Researcher: An arginine sits amid the strands of this site, offering a binder both its charge and its backbone. The target is a PepSY domain-containing protein from Flavobacteriaceae, and the design is an 84-residue minibinder.

Target: MEMVSIKSLSSYRVGSFVLNTKYMIRQYYEFSNVFASREEDTDGNGHLFAYGYINRDYELIWEFPYKDVFAISRIVPELKKVEEFISIKHYDEYQKKYKGKELLQVYTSDWPYDFLFVIDANTGEIYSKMETR

Starting design: MEEEIKKFIELLKKINKKLLEVFKKYTPQEQFNIASSALGKFEKKKLTLEQVVNDPEKRKIGLEIIKKYYHIIYGAVDKDGNIK

Modeller: That is the target's Arg26, which faces the binder's helix 3. All structures and binding changes here are computed, not measured.

Researcher: Can I order S37Y+Y69M without losing binding?

Modeller: No, predicted binding drops sharply. The binder's Ser37, in helix 3, hydrogen-bonds to the target's Arg38 and Arg26 backbone, while Tyr69, in helix 5, bonds to the target's Phe70 backbone. Neither replacement keeps those bonds: the bulky tyrosine only grazes the surface, and methionine rests against target Gln27.

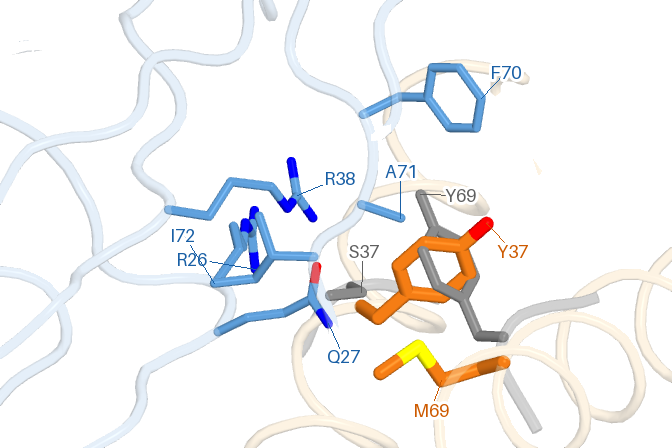
S37Y+Y69M, with old side chains gray, new ones orange, and target residues including Arg26, Arg38 and Phe70 blue. Here and below, any dashes link polar atoms that lie close in one sampled model; the discussion ignores those that don't recur across predictions.

Researcher: How does M1N+N33D+S36I+I73Q fare against the best design so far?

Modeller: Far worse in the prediction, with no reliable placement. The binder's Ser36 normally hydrogen-bonds to target Ile25 and Arg26. Isoleucine has no hydroxyl, which may matter, though any of the four mutations could contribute.

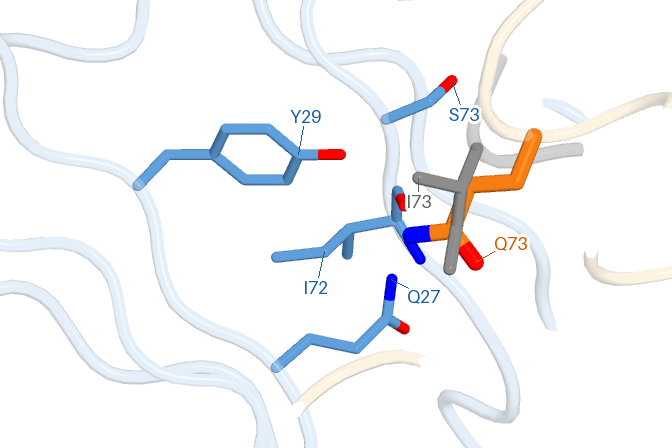
I73Q overlaid on the earlier pose, near target Gln27, Tyr29, Ile72 and Ser73.

Researcher: Does N33R+E43Q gain or lose affinity?

Modeller: It is predicted to lose a great deal, and its position becomes uncertain. The binder gives up Asn33, which bonds to the target's Tyr28 backbone, and Glu43, whose salt bridge with target Arg26 a neutral glutamine cannot reproduce.

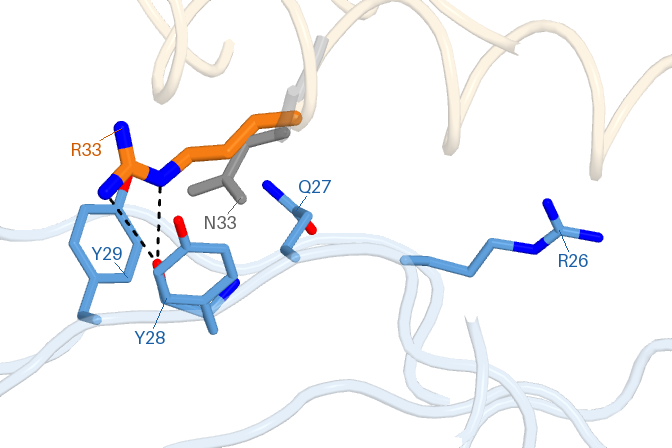
N33R beside target Arg26, Gln27, Tyr28 and Tyr29.

Researcher: Is binding safe with M1F+E4N+G40A+E43K?

Modeller: No, it likely falls steeply. Near the binder's N-terminus, phenylalanine keeps the contact with target Ile6, but asparagine hardly reaches target Leu9. The new alanine touches target Arg26, yet the charge reversal removes the salt bridge to that arginine, and binder Ser36 rearranges its hydrogen bonds.

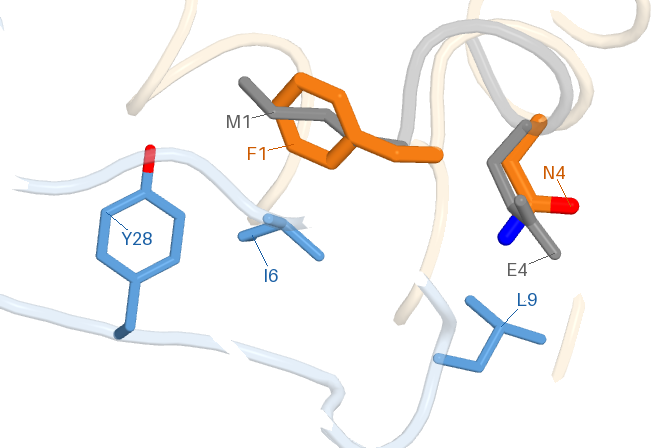
M1F+E4N with target Ile6, Leu9 and Tyr28.

Researcher: How does N33D+I72W compare?

Modeller: It is modelled as much worse. Tryptophan in helix 5 adds target Phe70 to the existing Ala71 and Tyr107 contacts. Aspartate, however, loses the bond to the target's Tyr28 backbone, plausibly because it lacks asparagine's hydrogen-bond donor. Binder Phe32 also leaves that tyrosine.

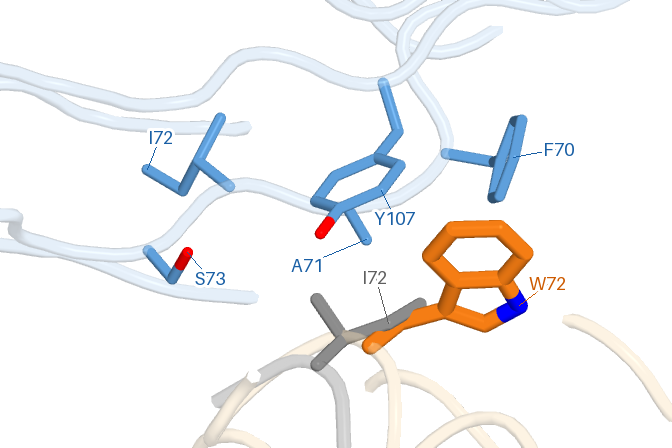
I72W among target Phe70, Ala71 and Tyr107.

Researcher: Does affinity rise or fall with Q29F+G40K?

Modeller: Computed affinity falls heavily, and no dependable pose emerges. Phenylalanine cannot supply the side-chain hydrogen bonding of binder Gln29, which engages the target's Tyr28 backbone. Lysine may also bring unwelcome bulk and positive charge near target Arg26.

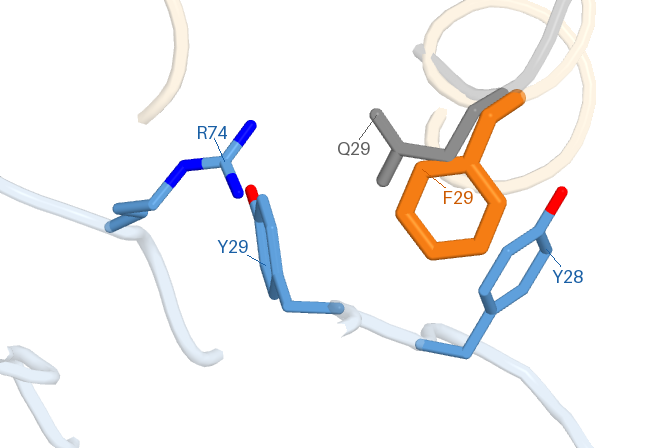
Q29F overlaid on the earlier pose, near target Tyr28, Tyr29 and Arg74.

Researcher: Could I order F32L+N33Y+S37N+Y69R and keep binding?

Modeller: No, expect a large drop. The binder's Phe32 spans a hydrophobic patch of target Ile6, Leu9, Ile25 and Tyr28, which leucine may cover less well. Three hydrogen-bonding residues change too, and without a trustworthy pose the cause stays open.

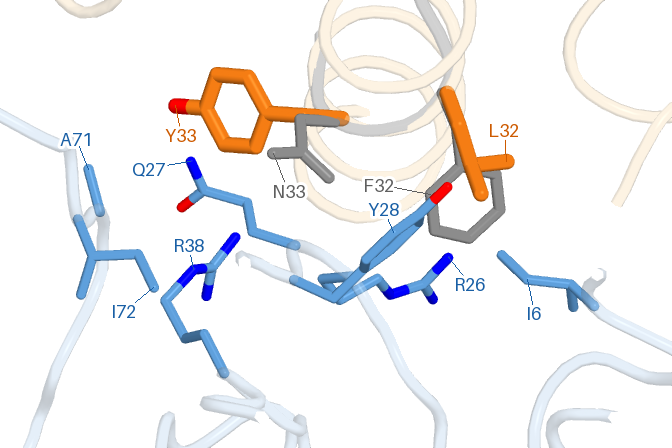
F32L+N33Y overlaid on the earlier pose, with target residues including Ile6, Gln27 and Tyr28.

Researcher: How does F32I+K44R+K68L+I72L fare?

Modeller: Far worse, by prediction. Binder Ile32 retains only Tyr28 of that target patch. Binder Arg44 still bonds to target Gly44 but lacks lysine's salt bridge with target Asp68. Binder Leu68 has no lasting contact, and Leu72 beside it trades target Ala71 for Phe70 and a backbone bond to Ser73.

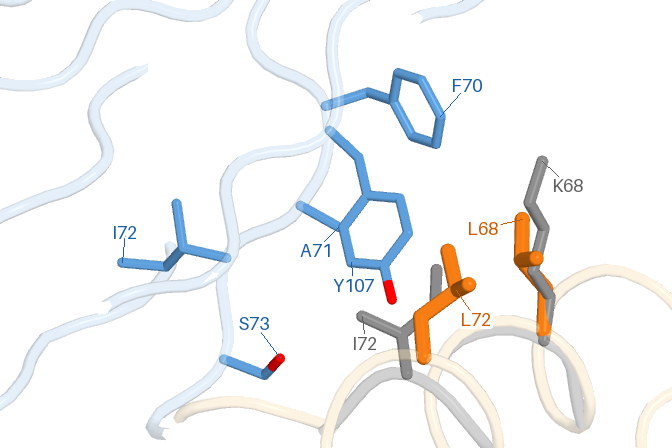
K68L+I72L near target Phe70, Ala71, Ser73 and Tyr107.

Researcher: Does A38V+K60E+Y70F+H71Y gain or lose affinity?

Modeller: It gains predicted affinity and becomes the best design so far, so all four mutations carry forward. These positions in helices 3 and 5 have no stable target contact before or after. They might adjust the binder's own packing, but the contacts don't explain the gain.

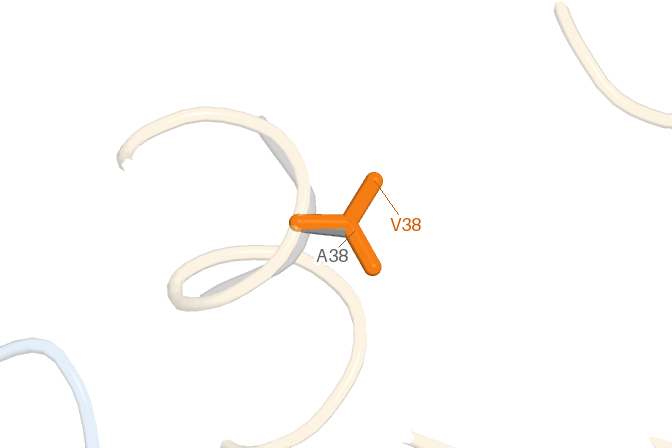
A38V, with no target residue close enough to draw.

Researcher: Can I add E4Y+K84L without losing binding?

Modeller: No, binding likely drops. Tyrosine in helix 1 lies against target Leu9, as glutamate does, and the binder's last residue has no persistent contact either way. The contacts offer no clear cause.

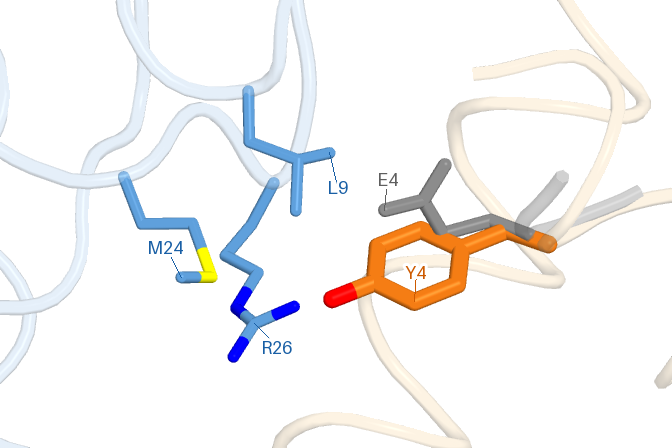
E4Y near target Leu9, Met24 and Arg26.

Researcher: How does I34V+Y74L compare with the best design so far?

Modeller: It fares better in the prediction, and both mutations are kept. Each shrinks a side chain, in helices 3 and 5 respectively, and neither position steadily touches the target before or after. The benefit is presumably indirect and cannot be assigned to either alone.

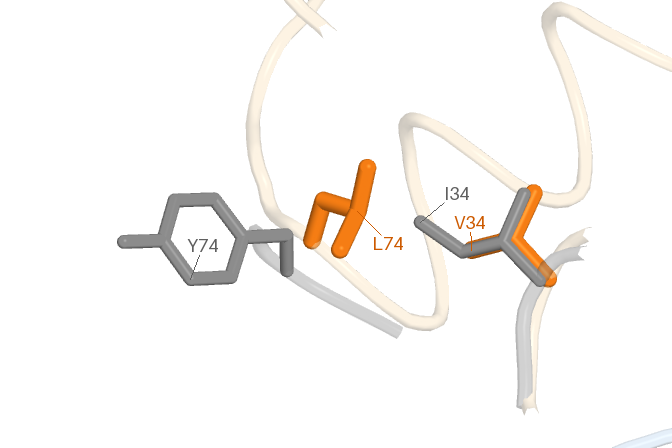
I34V+Y74L, with no target residue near enough to show.

Researcher: What happens to affinity with M1I+E4R+N33Q+G40L?

Modeller: It is predicted to plunge, leaving no convincing bound arrangement. Glutamine keeps the amide of binder Asn33 but may overreach the target's Tyr28 backbone, while leucine could crowd target Arg26. The residues touching target Ile6 and Leu9 change as well.

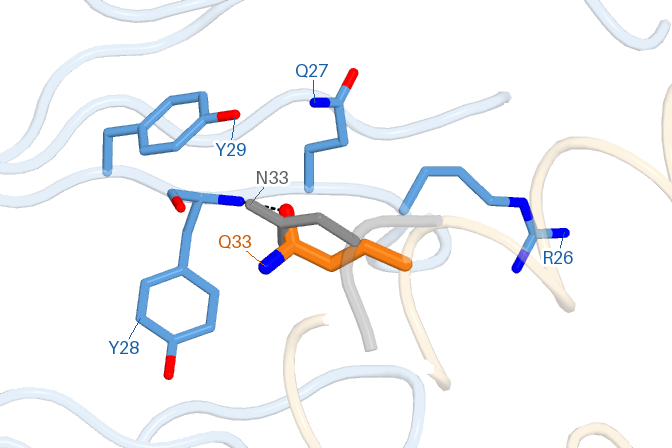
N33Q beside target Arg26, Gln27, Tyr28 and Tyr29.

Researcher: Would F32W+N33I+Y69S+I72S preserve binding?

Modeller: No, a severe loss is expected, and the pose is unresolved. The serines are probably too short to replace the packing of binder Tyr69 and Ile72 around target Ala71. In helix 3, isoleucine removes an amide, and tryptophan may fit the hydrophobic patch poorly.

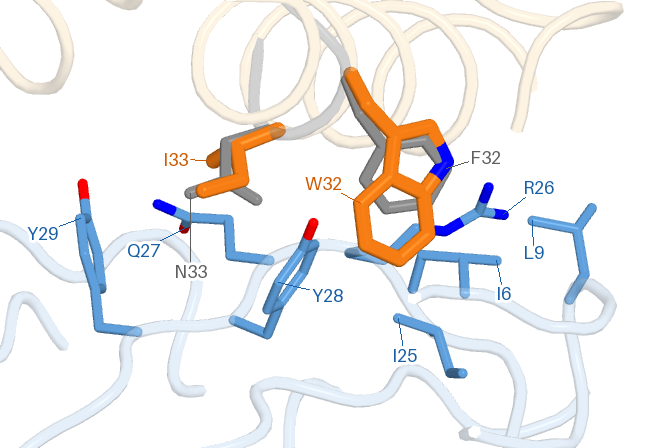
F32W+N33I overlaid on the earlier pose, with target residues including Ile6, Leu9, Ile25 and Tyr28.

Researcher: How does E4M+S37E fare?

Modeller: Much worse, as modelled. Binder Glu37 turns serine's hydrogen bond with target Arg38 into a salt bridge, but sits near the like-charged target Glu40. The pose shifts, methionine loses target Leu9, and binder Met1 and Phe32 leave target Ile6. Even with binder Lys44 now pairing with target Glu40, the new bridges apparently cannot compensate.

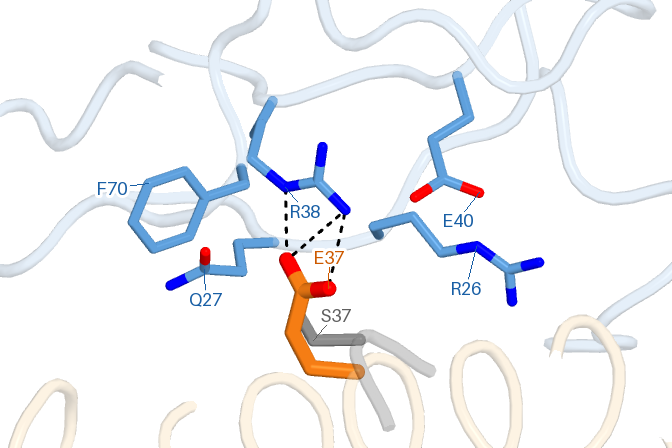
S37E among target Arg26, Gln27, Arg38 and Glu40.

Researcher: Does E4D+S36T+K68R+Y69K gain or lose affinity?

Modeller: It loses a lot of predicted affinity. Threonine bonds to the target's Arg26 backbone but misses serine's bond to target Ile25. Binder Lys69 keeps the bond to target Phe70 yet approaches target Arg38, probably with repulsion. Binder Asp4 and Arg68 merely brush target Leu9 and Phe70, where their predecessors pack.

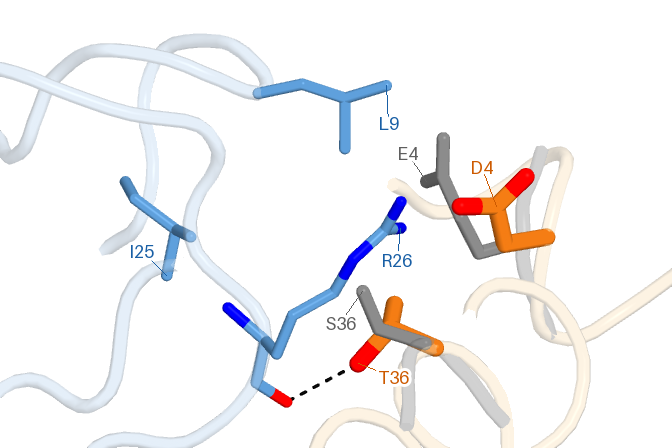
E4D+S36T near target Leu9, Ile25 and Arg26.

Researcher: Can I order E4Y+K17P+Q51E+E60K without losing binding?

Modeller: Yes, predicted binding holds about steady, though these mutations are not carried forward. Binder Tyr4 keeps the target Leu9 contact and this time hydrogen-bonds to target Arg26, with no net benefit in this combination. The other positions, including the restored binder Lys60, make no lasting target contact.

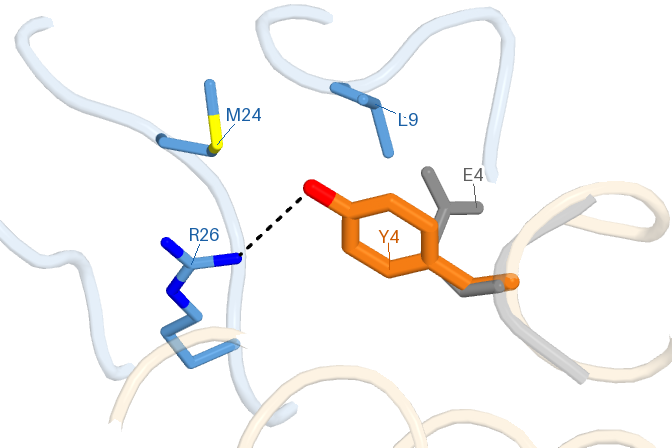
E4Y with target Leu9, Met24 and Arg26.

Researcher: Which design is best overall?

Modeller: The one carrying I34V+A38V+K60E+Y70F+H71Y+Y74L. It is predicted to bind far better than the start, with a confidently modelled interface.

Final design: MEEEIKKFIELLKKINKKLLEVFKKYTPQEQFNVASSVLGKFEKKKLTLEQVVNDPEKREIGLEIIKKYFYIILGAVDKDGNIK

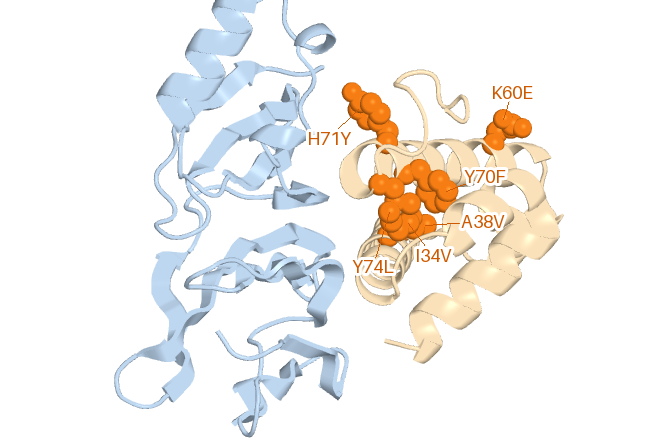
The final complex, with the target pale blue, the binder pale orange and the mutated side chains as orange spheres.

Researcher: What does this target want from a binder?

Modeller: The predictions favor polar side chains on helix 3 that reach the target's strand backbone: Gln29 and Asn33 for target Tyr28, and a small Ser36 for target Ile25. They favor the binder's aromatic Phe32 on the hydrophobic patch, with Met1 and Glu4 alongside. Binder Ser37 meets target Arg38, and binder Glu43 and Lys44 complement target Arg26 and Asp68. On helix 5, Lys68, Tyr69, Ile72 and Ile73 supply packing across target Phe70, Ala71, Tyr107 and Gln27.

Since every trial combines mutations, these individual preferences are inferences. The predictions argue against enlarging binder positions 36, 37 or 40, giving up backbone hydrogen bonds, or placing like charges near target Arg38 and Glu40. They favor keeping the contact residues and refining the helices behind them.